# Side-chain replacements in a nanobody designed against AP complex subunit sigma

Target, AP complex subunit sigma: MIKAILIFNNHGKPRLSKFYEHYTEDTEQQIIRETFHLVSKRDENVCNFLEGGMLIGGSDYKLIYRHYATLYFVFCVDSSESELGILDLIQVFVETLDKCFENVCELDLIFHVDKVHNILAEMVMGGMVLETNMNEIITQVDAQNKMEKSERQFEEIVSLFHNVDFSR

Starting nanobody, numbered sequentially along the chain: EVQLVESGGGLVQPGGSLTLSCAASGFTFSEAALAWYRQAPGKKRELVAFILHDGYTGYMDSVKGRFTISRDNAKNSVYLQMNSLRAEDTAVYYCAADHYYSGEESWGQGTLVTVSS

Co-folded model of the target and the binder:
């Protein structure tokens, strides 16, 4: 099971945090800080997985991560998840973001966090991996975007009918 | 059918070198994540090295600088170059593939590496 998904920049500023276990907000912030310290102190030539910290699972959990230029993508998982499988999932997630945002950057995560959560929700629900096929994820995200656009267009049409009625 | 076939294992002296090979078939190799795992007698299987479809690699701490993973998408093959071998590297080495996190990893049968004088 996935326990948390965290994205940081190189300075430790969170860009996304999703917890699949209940914590207080103060504890979540402490986990975020601890995770950044554990991950950012490692050399780029070191392995991409380590034991969880004091606040998130310890030796029962693993932190599996990848550094993409200015961003760290970190998944905290229990022993039921394959290390290779989670590394592959991180890559699918980043490639999906890159395709959806057409060369994704840090600002896209800041200003479009709702879309990032929608992409993540197609991949992971309640800590369970649902979908890892990038083409299927993109298809589902595109379908959601079309539904949202159609809802806005319908609201515009209803507004036009209202205006016509009043001009009588 | 997915197949992963390891080769290149054997007996080697401490400080020696071996190259492990894994030939793959039955899936789109260029899109898969590939890894080498090992299992020593009485120990849990452990991830040794991985290579993702974009060429990104990682290694366990104890093999970093001694082992190199590589892939050849034209030959549907993944390799593990093992240098400066130690007795602690003695294990059965398994090739593994993950394609879209299909719920199961595909595994080879393993190749034995024995490091002994």
């Amino acid at each position: 099971m996935i326990k948390a998904i965290l994205i940081f920049n190189n300075h430790g500023k969170p860009r996304l945090s999703k917890f699949y276990e209940h914590y207080t907000e103060d504890t979540e912030q402490q986990i975020i800080r601890e995770t950044f310290h554990l991950v950012s102190k490692r050399d780029e030539n070191v392995c991409n997985f380590l034991e969880g910290g004091m606040l998130i699972g310890g030796s029962d959990y693993k932190l599996i991560y990848r550094h993409y230029a200015t961003l760290y993508f970190v998944f905290c998982v229990d022993s039921s998840e394959s290390e290779l499988g989670i590394l592959d999932l991180i890559q699918v997630f980043v490639e999906t973001l890159d395709k959806c945002f057409e060369n994704v950057c840090e600002l896209d995560l800041i200003f479009h966090v709702d879309k990032v959560h929608n992409i993540l929700a197609e991949m992971v629900m309640g800590g369970m991996v649902l979908e890892t096929n990038m083409n299927e994820i993109i298809t589902q995200v595109d379908a959601q975007n079309k539904m949202e656009k159609s809802e806005r267009q319908f609201e515009e049409i209803v507004s036009l009918f209202h205006n016509v009625d009043f001009s009588r | 059918e997915v197949q992963l076939v390891e080769s290149g294992g054997g007996l080697v002296q401490p400080g020696g070198s071996l190259t492990l090979s894994c030939a793959a078939s039955g899936f789109t190799f260029s899109e898969a994540a590939l890894a080498w795992y090992r299992q020593a007698p009485g120990k849990k299987r452990e991830l040794v090295a991985f290579i993702l479809h974009d060429g990104y690699t990682g290694y366990m701490d104890s093999v970093k600088g001694r082992f190199t993973i590589s892939r050849d998408n034209a030959k549907n093959s993944v390799y593990l170059q093992m240098n400066s071998l130690r007795a602690e590297d003695t294990a059965v080495y398994y090739c593994a593939a993950d394609h879209y996190y299909s719920g199961e990893e595909s595994w080879g049968q393993g190749t034995l590496v024995t490091v002994s004088s």

All structures and binding outcomes here are computed predictions, with no measurements behind them.

1. H53S: a better binder, by prediction. In CDR2, the binder's His53 hydrogen-bonds to the target's helical Gln91 and Glu95, whereas serine bonds only to Gln91. Binder Leu52 gains contact with target Leu87, and binder Asp54 trades its hydrogen bond to Gln91 for packing. The smaller side chain may help the loop settle against the helix. This variant becomes the parent sequence.

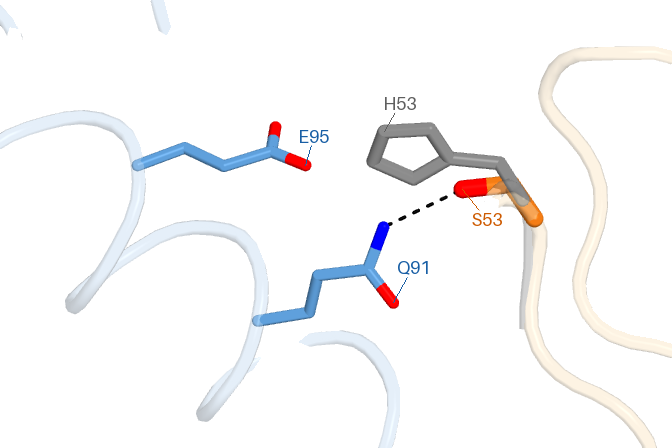
H53S beside target Gln91 and Glu95, with the old side chain gray, the new one orange and target residues blue. In every panel, a dashed line is a polar contact in that particular model; only those that persist from model to model count as bonds in the text.

2. The modelled interaction made by the Y101L variant loses strength against the parent sequence. Tyr101 of the binder's CDR3 rests against target Thr132, while leucine only grazes target Asn133. Binder Tyr100 picks up contacts with target Asp88 and Thr132, apparently too little to compensate. Tyr101 stays.

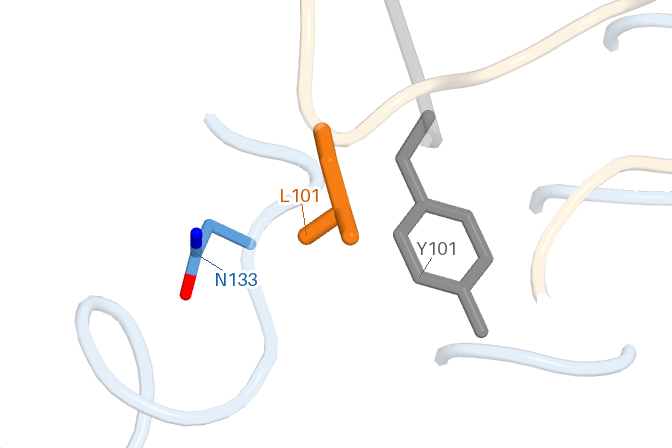
Y101L near target Asn133, with the old binder laid onto the new pose.

3. With F50Y and H99D, the binder is expected to bind the target far less readily. In the parent, its Phe50 lies against target Asn48 and Leu87, and its His99 has no steady partner. The variant cannot be placed reliably, so neither replacement can be singled out. Both are dropped.

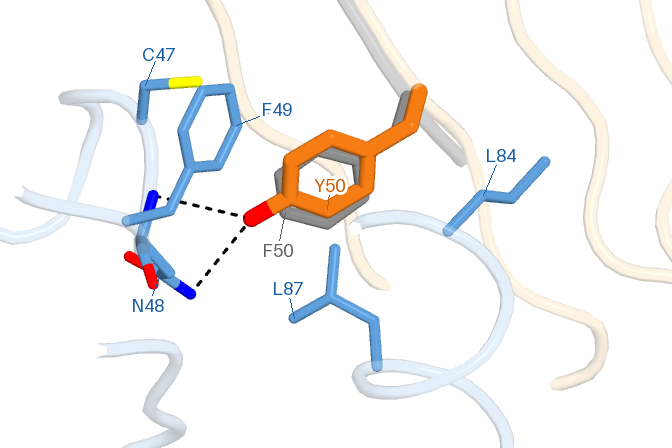
F50Y among target Cys47, Asn48, Phe49, Leu84 and Leu87.

4. D54R: a much worse predicted binder. The binder's Asp54 forms a salt bridge with target Arg66, and arginine would turn that attraction into repulsion. This is a likely cause, though the variant yields no dependable complex to inspect. Asp54 is retained.

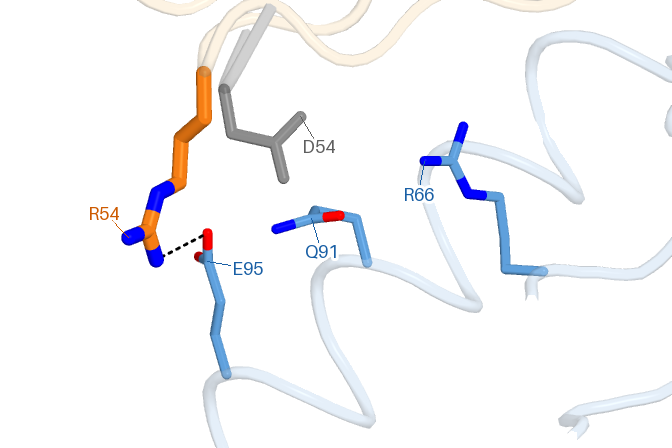
D54R with target Arg66, Gln91 and Glu95.

5. The computed interaction of the D98Y variant is far weaker than that of the parent sequence. Binder Asp98 touches target Leu84 and sits near the like charge of target Asp88. Tyrosine removes that repulsion, yet leaves the binding geometry uncertain, perhaps because its ring is too bulky. The replacement is discarded.

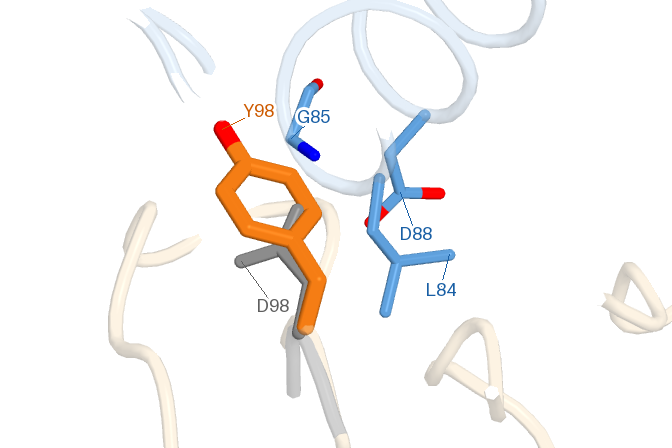
D98Y near target Leu84, Gly85 and Asp88, with the variant laid onto the earlier design's pose.

6. Carrying F50Y and S102T, the binder is predicted to bind less readily. Its Tyr50 keeps the phenylalanine's contacts and adds a hydrogen bond to target Asn48 and packing with target Phe49. Binder position 102 has no stable partner either way, but neighbouring Tyr101 loses target Thr132. Extra contacts thus guarantee no gain, and either replacement could be responsible. Neither is kept.

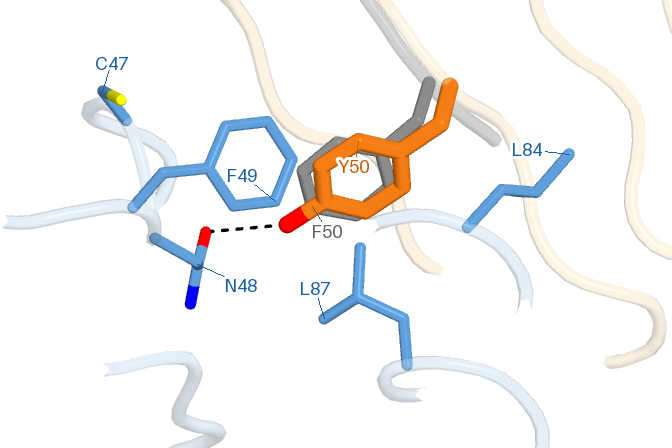
F50Y beside target Cys47, Asn48, Phe49, Leu84 and Leu87.

7. L52S with Y59I: a far worse binder in the prediction. In CDR2, binder Leu52 lies against target Leu87 and Gln91, and binder Tyr59 makes backbone hydrogen bonds with target Asn45 and Cys47. Serine may give up nonpolar packing, and branched isoleucine may disturb the backbone pairing. No reliable complex emerges, and both are set aside.

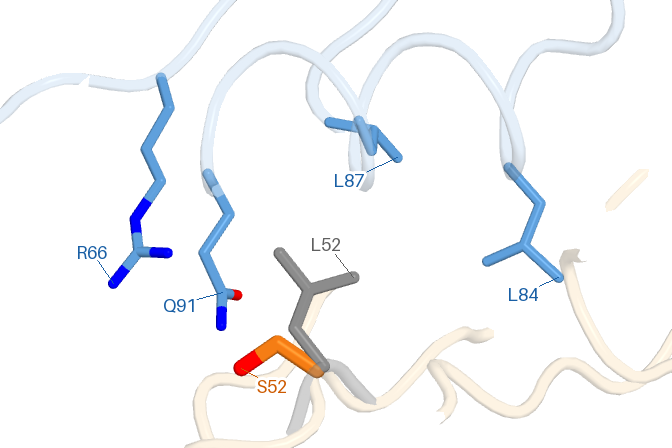
L52S near target Arg66, Leu84, Leu87 and Gln91, with the variant laid onto the earlier design's pose.

8. The modelled interaction of the Y100R and Y101L variant gains greatly over the parent sequence. Binder Tyr100 has no steady contact, whereas arginine forms salt bridges with Asp88 and Glu95 on the target helix and lies against Val92 between them. Binder Leu101 gives up the contact with target Thr132. Since Y101L alone is unfavorable, the arginine's charge pairing probably drives the gain. Both replacements enter the parent sequence.

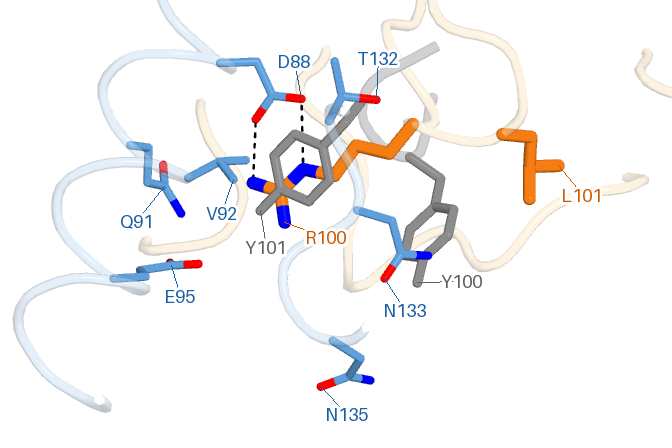
Y100R and Y101L with target Asp88, Val92, Glu95, Thr132 and Asn133.

9. With S102T, the binder is expected to bind much less readily. Neither serine nor threonine shows a dependable target contact at this CDR3 position, and the variant as a whole has no trustworthy placement. The contacts do not explain the loss. Ser102 stays.

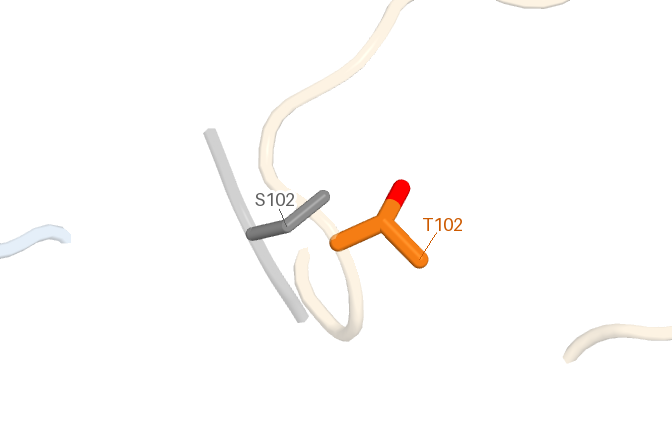
S102T, with no target residue close enough to be drawn.

10. L34M with S53H: a far worse computed binder. In the binder's CDR1, either side chain at position 34 only brushes target Leu84. Binder His53 bonds to target Glu95 and merely packs against Gln91, which now hydrogen-bonds to binder Asp54. Binder Asp98 also loses target Gly85. The result fits the earlier preference for serine, although methionine may contribute. Both are rejected.

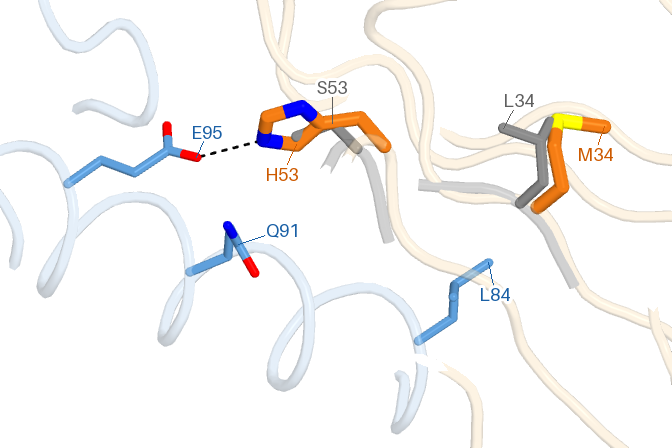
S53H and L34M with target Leu84, Gln91 and Glu95.

11. The predicted interaction of the T57P variant loses much strength against the parent sequence. Proline turns a marginal CDR2 contact with target Asn45 into packing, while binder Leu52 gains target Arg66 and binder Asp98 loses target Gly85. Proline's rigid ring and missing amide hydrogen may strain the backbone. Thr57 is kept.

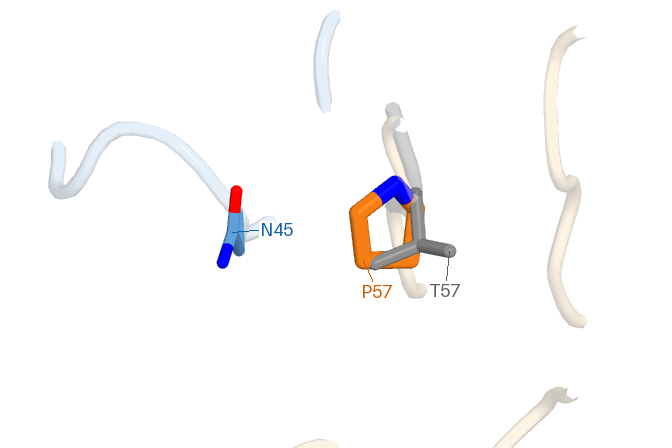
T57P beside target Asn45.

12. Bearing A33L, the binder is modelled to bind far less readily. Its Ala33, in CDR1, fits against target Leu84 and Asp88. With leucine no convincing complex forms, which suggests that there is little room beyond a methyl group. Alanine remains.

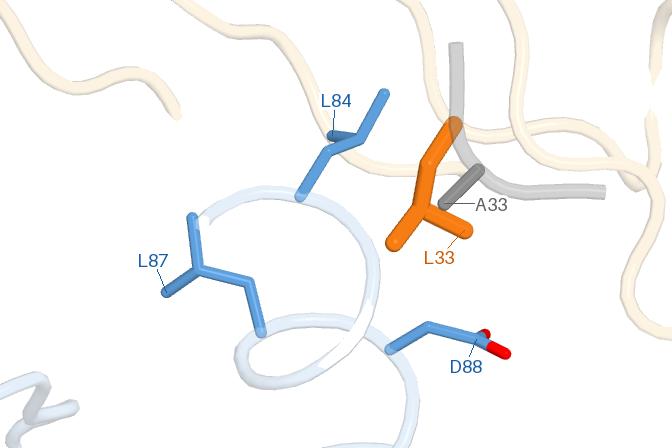
A33L with target Leu84, Leu87 and Asp88.

13. F50W with R100K: a much worse binder, as predicted by the calculation. Binder Trp50 retains target Asn48 and Leu87 and, along with binder Met60, gains target Phe49. Binder Lys100 holds target Asp88 and Val92 but lacks the Glu95 salt bridge, and binder Asp98 loses target Gly85. Lysine may be unable to span both acids, though tryptophan's bulk could also matter. Neither is carried forward.

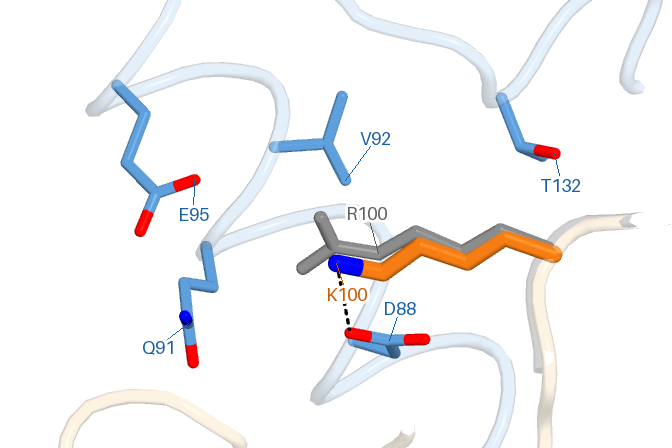
R100K with target Asp88, Gln91, Val92, Glu95 and Thr132.

14. The computed interaction of the R100N variant falls far below that of the parent sequence. Short, neutral asparagine loses both salt bridges and the packing with target Val92, and only skims target Thr132. Binder Leu101 gains target Asp88 and Thr132, while binder Asp98 loses target Gly85 and Asp88. This single replacement supports the importance of Arg100, which stays.

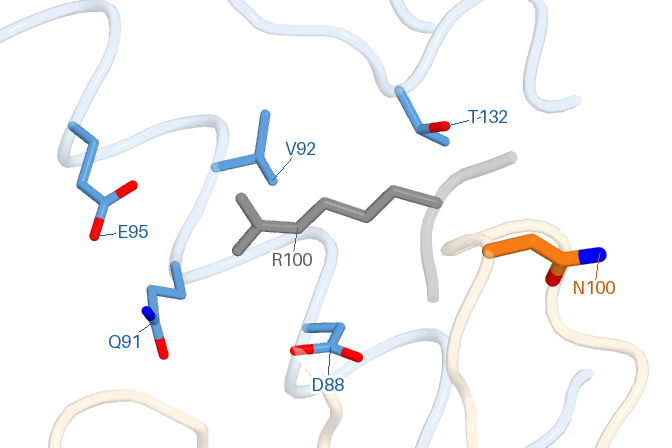
R100N with target Asp88, Gln91, Val92, Glu95 and Thr132.

15. With Y56Q, the binder is predicted to bind much less readily. Its Tyr56, in CDR2, hydrogen-bonds to target Asn48 and leans on target Arg66. Glutamine can form hydrogen bonds but has no aromatic face, a plausible cause that the variant's uncertain placement leaves unconfirmed. Tyr56 is retained.

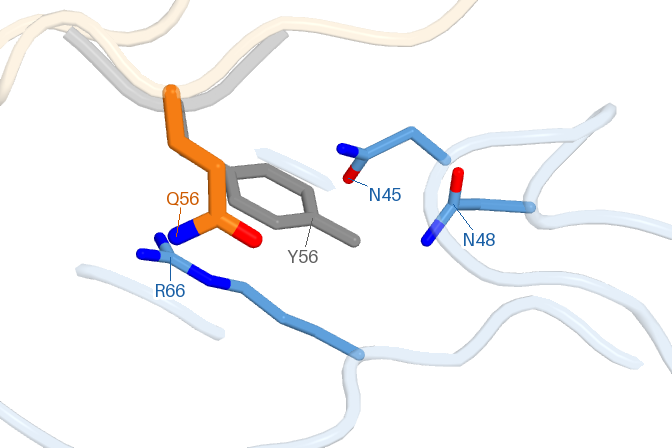
Y56Q near target Asn45, Asn48 and Arg66, with the variant laid onto the earlier design's pose.

16. H99D: a far better predicted binder. Binder position 99 makes no steady target contact before or after, but adjacent Arg100 gains a backbone-to-backbone hydrogen bond with target Asn133. Aspartate may therefore act indirectly, by shaping CDR3. Its poor showing in variant 3 could reflect F50Y or the different CDR3 sequence there. Asp99 joins the parent sequence.

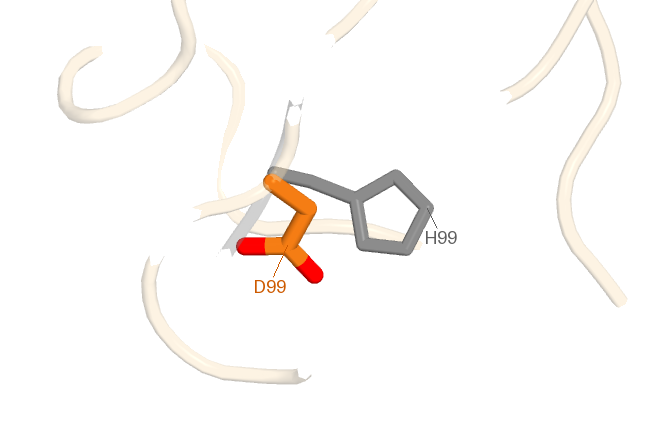
H99D, with no target residue close enough to be drawn.

17. The modelled interaction of the S53M variant weakens sharply against the parent sequence. Binder Ser53 hydrogen-bonds to target Gln91, whereas methionine finds no lasting partner. Together with the histidine variants, this suggests that the site suits a small polar side chain. Ser53 stays.

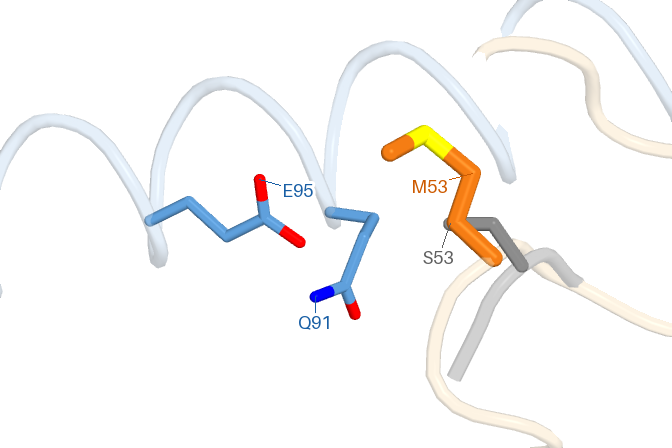
S53M beside target Gln91 and Glu95.

The best design carries H53S, H99D, Y100R and Y101L, and is predicted to bind far better than the starting nanobody, with a confidently modelled interface.

Final sequence: EVQLVESGGGLVQPGGSLTLSCAASGFTFSEAALAWYRQAPGKKRELVAFILSDGYTGYMDSVKGRFTISRDNAKNSVYLQMNSLRAEDTAVYYCAADDRLSGEESWGQGTLVTVSS

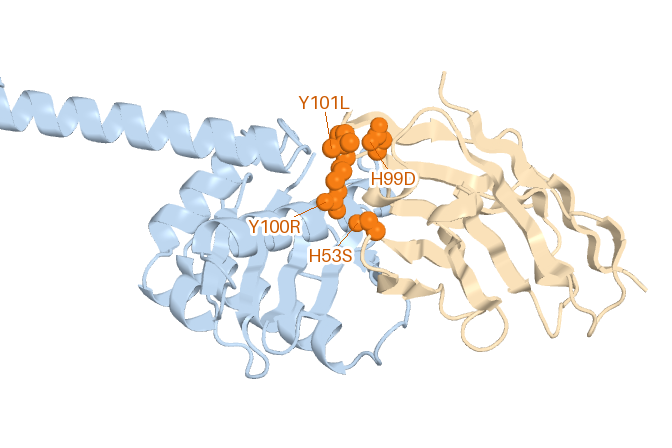
The whole final complex, with the target pale blue, the binder pale orange and side chains that differ from the start as orange spheres.

The predictions favor a binder that matches the target's charges. Arginine at binder position 100 spans target Asp88 and Glu95, while binder Asp54 and Asp61 pair with target Arg66 and Arg42, respectively. Aspartate is also favored at binder position 99 beside that arginine, and serine at 53 facing target Gln91. The binder's small Ala33 and Ala35, with Tyr37 and Asp98, surround target Leu84, and its nonpolar Phe50 and Leu52 cover target Leu87. Binder Tyr56 links target Asn48 and Arg66, and the backbone of binder Tyr59 pairs with target Cys47.

In the binder, the predictions disfavor larger side chains at 33, 53 and 98, charge reversal at 54, glutamine at 56, proline at 57, asparagine at 100 and threonine at 102. Larger rings at 50, Met34, Ser52, Ile59 and Lys100 appear only in unfavorable pairs, so the case against each is less certain.